# Designing a small binder for a DUF1330 protein

The target is a DUF1330 domain-containing protein from an Aliiglaciecola bacterium. Its binding site combines a helical stretch, bearing both charged and hydrophobic side chains, with neighboring strand and loop residues.

Target sequence: MRKENKMTQQHPVHVLAQLRIEDKETFMEHYIKPLQRINSRHEVEVVSASFDIDVIEGDAHHNMTAILKFPSRQVFDAWYADDEYQPLIKIRKRLSDPKTASLICINPGMEVQQDAN

The starting design is a 68-residue minibinder: QVEVDSFSDFMDRLNARIAERKGRPISKADRDRAFNVFFREYIRANREGETLSADSFAERVLIAFFSQ

Predicted structure:
């Protein structure tokens, strides 16, 4: 049975990060750069990430947005719980304005499998 | 992997090259846009699994900056 690959039967989750980062070079050096090694060992996709944000409506104060995709909630949980990620979480929180910062996991709900092969 | 040792030094050199090509000191607007282009290209290269030296990556960012 070739269907032991659980990823083909799971629903992806999306993660929205919204941050206000003033010290962008420290963010690159001490968070983004070391994060690449962590991301390389998890099945995480960076769908979009930008410091070039236009607020169309509302009173948003973040200057950085990232959208990530994981093949399942379990893969996101493993990424977030990664032992080497824990110190990076602390660094990210220290560099972020806590009044603006959010990290939201959008769990499956209305997602439909597009290609059933 | 994009092989950048110091992002501060990298951005200083990138901004100096932008100023040289423009024939004037880099404006704050250009410095901010250069960072935005740099960040986009850095994330893209890592997502695509590319291995780039700092010099090769700087060329990519300069091309993207001056293509806008």
């Amino acid at each position: 049975m070739r269907k032991e690959n659980k990823m083909t039967q799971q629903h992806p989750v999306h993660v929205l990060a919204q941050l206000r980062i003033e010290d962008k070079e420290t963010f690159m050096e001490h968070y983004i750069k070391p994060l690449q090694r962590i991301n390389s060992r998890h099945e995480v996709e960076v769908v979009s990430a930008s410091f070039d944000i236009d607020v169309i409506e509302g009173d948003a104060h973040h200057n950085m947005t990232a959208i990530l995709k994981f093949p399942s909630r379990q893969v996101f949980d493993a990424w977030y719980a990664d032992d080497e990620y824990q110190p990076l979480i602390k660094i990210r929180k220290r560099l972020s304005d806590p009044k603006t910062a959010s990290l939201i996991c959008i769990n499956p709900g209305m997602e439909v499998q597009q290609d059933a092969n | 992997q994009v092989e950048v040792d110091s992002f501060s030094d990298f951005m200083d050199r990138l901004n100096a090259r932008i100023a040289e090509r423009k024939g004037r000191p880099i404006s704050k607007a250009d410095r901010d846009r250069a960072f935005n282009v740099f960040f986009r290209e850095y994330i893209r290269a890592n997502r695509e699994g590319e291995t780039l030296s700092a010099d090769s990556f700087a060329e990519r960012v300069l091309i993207a900056f001056f293509s806008q």

The binder faces the site with a loop near its N-terminus and its first two helices. All structures and binding effects described here are computed, not measured.

## 1. Met11 to Glu

What happens when Met11, in the binder's first helix, becomes Glu?

Result: Predicted affinity holds level. Met11 only grazes target Glu25, and Glu11 finds no lasting partner, so there seems little to lose. The starting design stays.

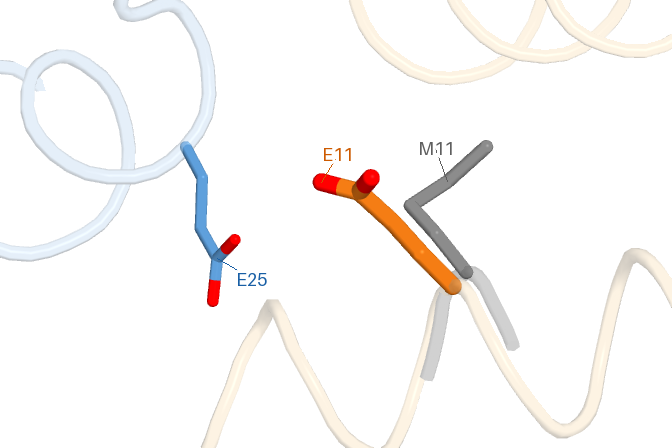
Binder Met11 to Glu near target Glu25, with the old side chain gray, the new one orange and the target's residues blue. These views use one predicted model apiece and draw its polar contacts as dashes; only those that persist from model to model count as bonds in the text.

## 2. Ser8 to Tyr, Phe35 to Tyr, Phe39 to Val

How does the binder respond to Ser8 to Tyr in the first helix, with Phe35 to Tyr and Phe39 to Val in the second?

Result: The predicted loss is large, and the candidate cannot be placed reliably on the target. Originally, Ser8 hydrogen-bonds to target Glu25, Phe35 lies against target Lys24, Met28 and Phe51, and Phe39 nestles among target Met28, Ile32, Ala49, Ser50, Phe51 and Met64. Shrinking Phe39 could leave a cavity, but no single substitution can be blamed.

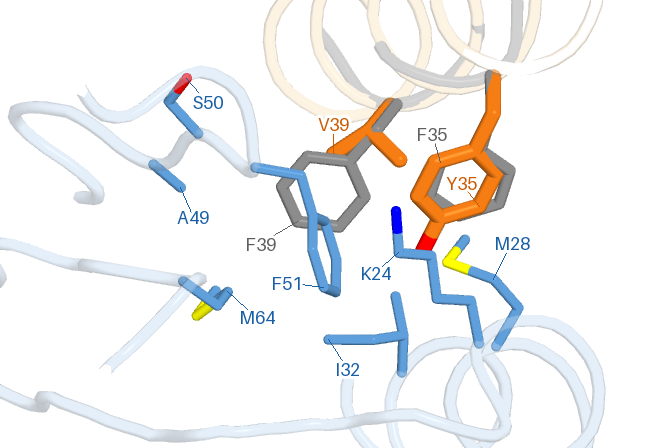
Phe39 to Val and Phe35 to Tyr, laid onto the earlier pose, with target residues including Met28, Ile32 and Phe51.

## 3. Phe39 to Lys

What does binder Phe39 to Lys do alone?

Result: Predicted affinity falls steeply. The binder adopts another pose, where Lys39 hydrogen-bonds to target His30 and touches target Pro87, Leu88 and Ile91. The mostly hydrophobic pocket that held the ring probably cannot compensate for burying a charge.

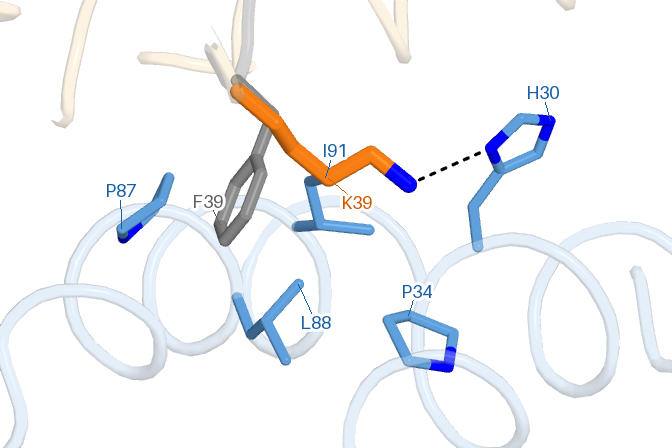
Phe39 to Lys near target His30, Pro87, Leu88 and Ile91, with the old binder laid onto the new pose.

## 4. Met11 to Ala, Phe39 to Tyr, Asn46 to Arg

Now combine binder Met11 to Ala, Phe39 to Tyr and, later in the second helix, Asn46 to Arg. What follows?

Result: This candidate is inferior by the score. The pose changes, and Ala11 meets target Arg94. Tyr39 leaves the pocket for target Pro87, Leu88 and a hydrogen bond to the Glu84 backbone. Position 46 trades target Gln36 for Gln86 and a salt bridge with Asp83. These new polar bonds apparently do not replace the original fit, though the substitutions' effects cannot be separated.

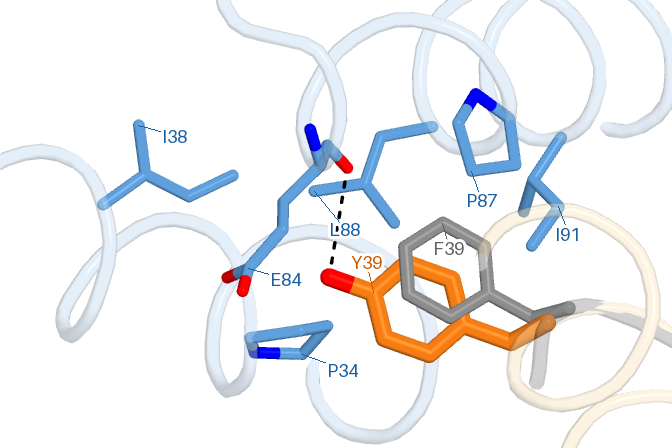
Phe39 to Tyr near target Glu84, Pro87 and Leu88, with the old binder laid onto the new pose.

## 5. Phe7 to Lys

What if Phe7, in the binder's first helix, becomes Lys?

Result: There is a large predicted loss. Phe7 rests against target Met28, Glu29 and Lys33, and its backbone hydrogen-bonds to Glu29. Lys7 merely brushes Glu29, while binder Val4 gains contact with Lys33. Despite the acid nearby, nonpolar contact seems to matter more here than an opposite charge.

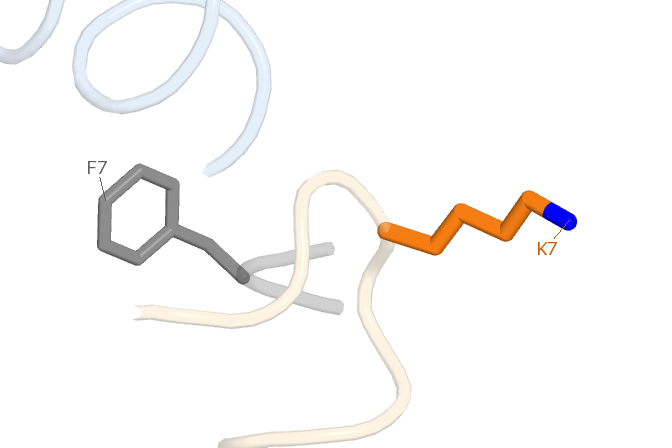
Phe7 to Lys, with the old binder laid onto the new pose and no target residue close enough to draw.

## 6. Gln1 to Glu

How does Gln1 to Glu, at the binder's N-terminus, fare?

Result: The prediction is essentially unchanged. Neither residue stays in touch with the target, which probably explains why the charge matters so little. The substitution is not kept.

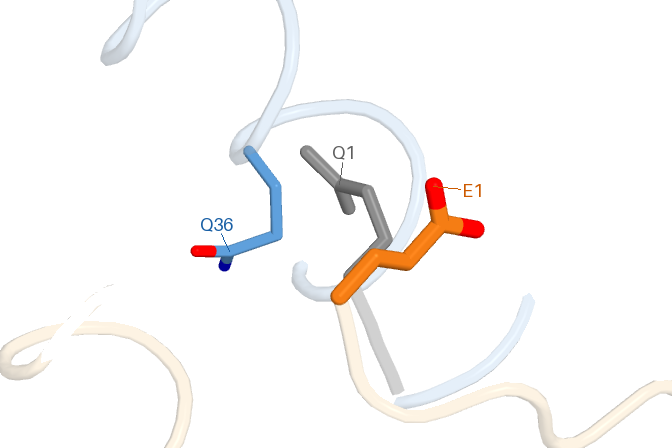
Gln1 to Glu, shown with target Gln36.

## 7. Asn36 to Ile

What comes of changing Asn36, in the binder's second helix, to Ile?

Result: The score is about even. Both side chains lie against target loop residues Phe51 and Asp52, so a more hydrophobic residue appears to add nothing. Asn36 stays.

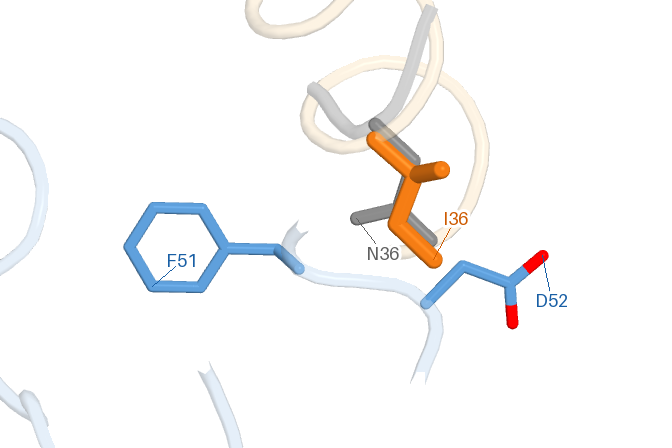
Asn36 to Ile beside target Phe51 and Asp52.

## 8. Phe39 to Trp

What is the effect of a larger aromatic, binder Phe39 to Trp?

Result: Predicted affinity drops sharply. Trp39 retains target Met28, Ile32, Ala49 and Phe51, reaches Phe27 and hydrogen-bonds to the Ala49 backbone, but loses Ser50 and Met64. The pocket seems to select for shape as well as hydrophobicity, and the double ring may sit less well.

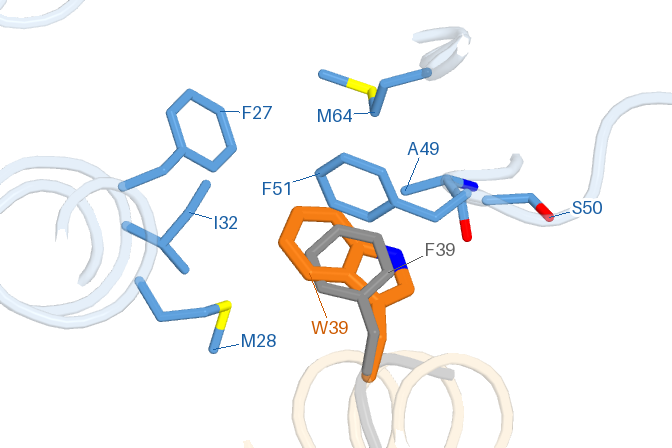
Phe39 to Trp among target Phe27, Met28, Ile32, Ala49, Ser50, Phe51 and Met64.

## 9. Ser6 to Asp

What about Ser6 to Asp, just before the binder's first helix?

Result: No clear predicted gain or loss emerges. Either residue only skims target Glu29, perhaps too lightly for like charges to matter. The starting design remains the best design so far.

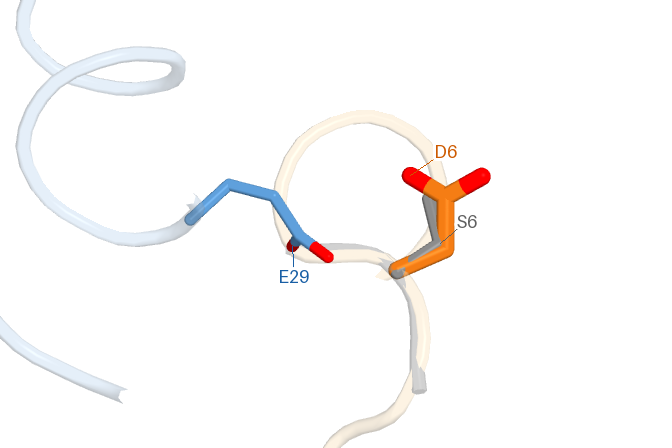
Ser6 to Asp near target Glu29.

## 10. Phe7 to Val

How does the binder fare with Phe7 to Val?

Result: Predicted affinity rises, and this becomes the best design so far. Val7 keeps target Met28, Glu29 and the backbone hydrogen bond, exchanging Lys33 for Glu25. Binder Phe35 also reaches target Glu25, binder Tyr42 meets target Gln36, and binder Arg47 hydrogen-bonds to the backbone of target Val47. A compact nonpolar side chain may let both helices settle more snugly while preserving the contact that Lys gives up.

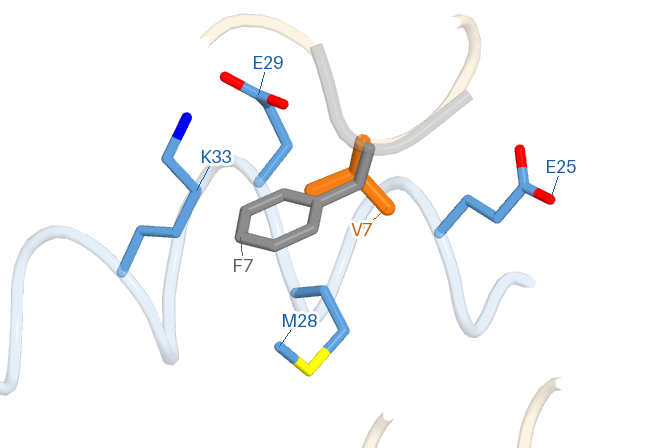
Phe7 to Val with target Glu25, Met28, Glu29 and Lys33.

## 11. Asp5 to Pro

With Val7 in place, what does Asp5 to Pro do in the binder's opening loop?

Result: It brings a predicted loss. Position 5 keeps its backbone hydrogen bond to target Lys33, but binder Val4 loses its own. Binder Val7 no longer lies against target Glu29, nor binder Met11 against target Glu25, although binder Val4 and Tyr42 now lean on Lys33. Proline restricts the backbone and may shift its neighbors here.

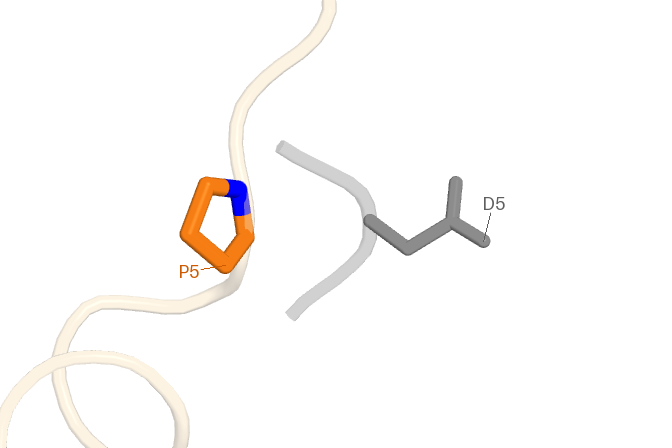
Asp5 to Pro, with the old binder laid onto the new pose and no target residue near enough to show.

## 12. Val4 to Ala, Asp5 to Asn, Met11 to Gln

What happens when the Val7 design takes Val4 to Ala, Asp5 to Asn and Met11 to Gln?

Result: Predicted affinity falls. Ala4 preserves its backbone hydrogen bond to target Lys33, but Asn5 loses that bond. Gln11 only grazes target Glu25, where Met11 sits firmly in the Val7 design, and binder Phe35 loses Glu25 too. New contacts from binder Ser8 to Glu25 and binder Tyr42 to Lys33 apparently fall short. Any of the substitutions could contribute.

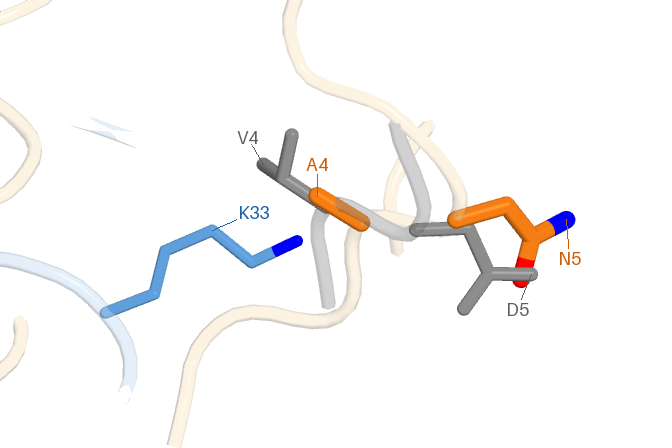
Asp5 to Asn and Val4 to Ala beside target Lys33.

## 13. Asp5 to Pro, Phe38 to Met, Asn46 to Val

What if the Val7 design receives Asp5 to Pro together with Phe38 to Met and Asn46 to Val in the second helix?

Result: The candidate is superior by the score, and all three substitutions carry forward. Pro5 keeps the backbone hydrogen bond to target Lys33, Met38 touches target Met28 as Phe did, and Val46 has less contact with target Gln36 than Asn had. Binder Asn36 gains a hydrogen bond to target Lys24 but leaves Asp52. Binder Phe39 loses target Met28, and binder Ile43 loses target Val46.

These contacts do not readily explain the gain. Since Pro5 alone gives a predicted loss, the accompanying substitutions evidently matter.

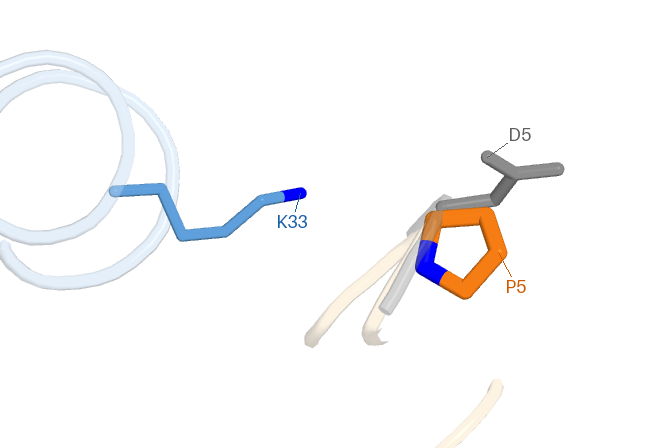
Asp5 to Pro beside target Lys33.

## 14. Val7 to Ser, Met38 to Leu, Phe39 to Lys

How does this new design respond to Val7 to Ser, Met38 to Leu and Phe39 to Lys?

Result: The predicted loss is severe, with no dependable binding position. The substitutions replace two binder residues that touch target Met28, along with the ring that fills the pocket. Lys39 is a likely contributor given its earlier showing alone, but the others may add to the damage.

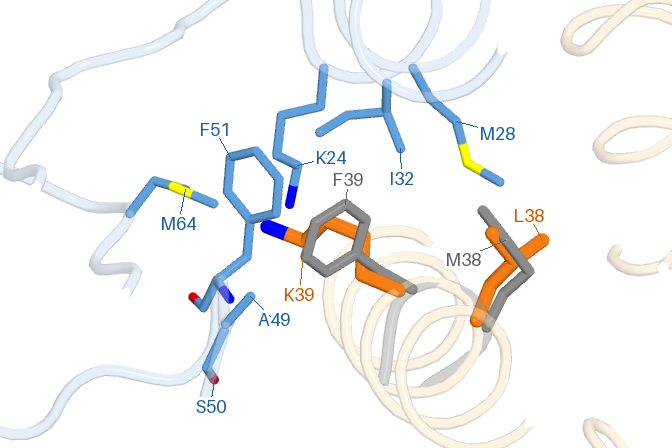
Phe39 to Lys and Met38 to Leu, laid onto the earlier pose, with target residues including Met28, Ile32 and Phe51.

## 15. Tyr42 to Ile

What follows when Tyr42, in the binder's second helix, becomes Ile?

Result: The candidate is far inferior by the score. Tyr42 spans target Met28, Ile32 and Gln36, whereas Ile42 just brushes Met28. Binder Phe39 swaps target Ile32 for Met28, and binder Arg47 gains a salt bridge with target Glu45. The shorter side chain probably leaves too much of the target helix uncovered for that bridge to compensate.

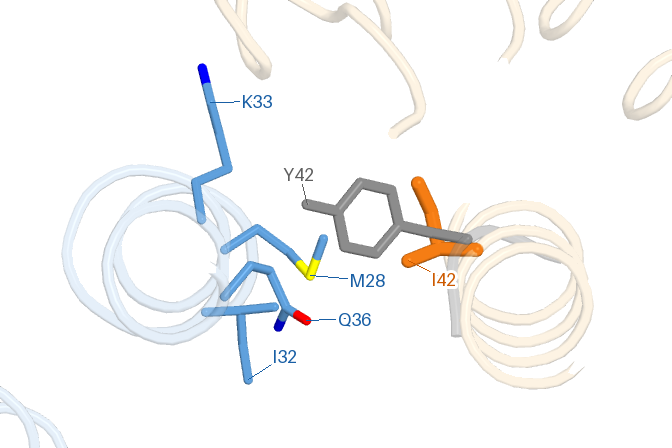
Tyr42 to Ile with target Met28, Ile32, Lys33 and Gln36.

## 16. Val46 to Asn

What happens when binder Val46 returns to Asn?

Result: Predicted affinity hardly moves, and Val stays. Both residues make only glancing contact with target Gln36. Val46 therefore seems unnecessary for candidate 13's gain, which points to Met38, perhaps in combination with Pro5, although Met38 is never tested alone.

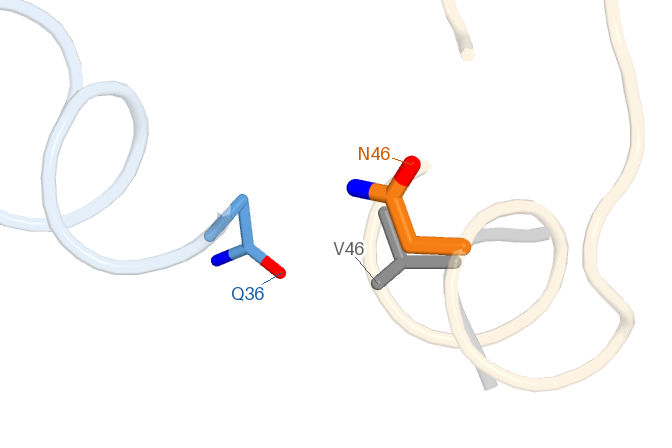
Val46 to Asn near target Gln36.

## What the target wants from a binder

The best design overall is candidate 13, carrying Asp5 to Pro, Phe7 to Val, Phe38 to Met and Asn46 to Val. It is far superior to the start by the score, and its interface is predicted with confidence.

Final sequence: QVEVPSVSDFMDRLNARIAERKGRPISKADRDRAFNVMFREYIRAVREGETLSADSFAERVLIAFFSQ

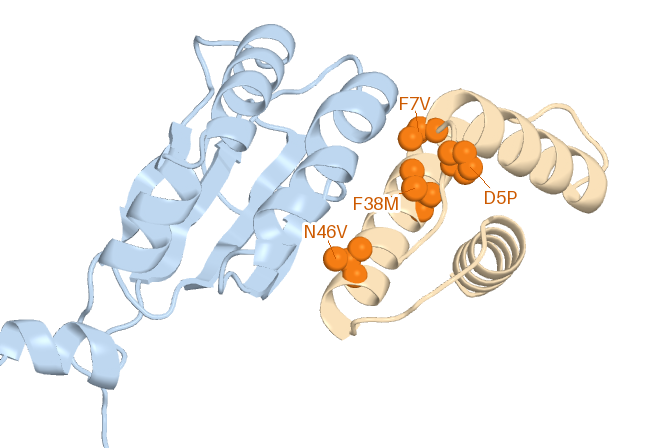
The final complex, with the target pale blue, the binder pale orange and side chains that differ from the start as orange spheres.

The predictions favor an interface carried by three binder positions. Position 39 suits Phe, set among target Ile32, Ala49, Ser50, Phe51 and Met64. Position 42 suits a broad side chain, here Tyr, across target Met28, Ile32 and Gln36. Position 7 suits a compact hydrophobic residue, here Val, against target Glu25, Met28 and Glu29.

Around these, binder Phe35 and Met38 also cover target Met28, and the backbone at binder positions 4 and 5 hydrogen-bonds to target Lys33. Binder positions 1, 6, 36 and 46 tolerate the single substitutions tried.

The predictions argue against Lys at binder positions 7 or 39, Trp at 39, Ile at 42, and Pro5 without its accompanying substitutions. Overall, they favor well-fitted nonpolar contact over new hydrogen bonds or salt bridges gained at its expense.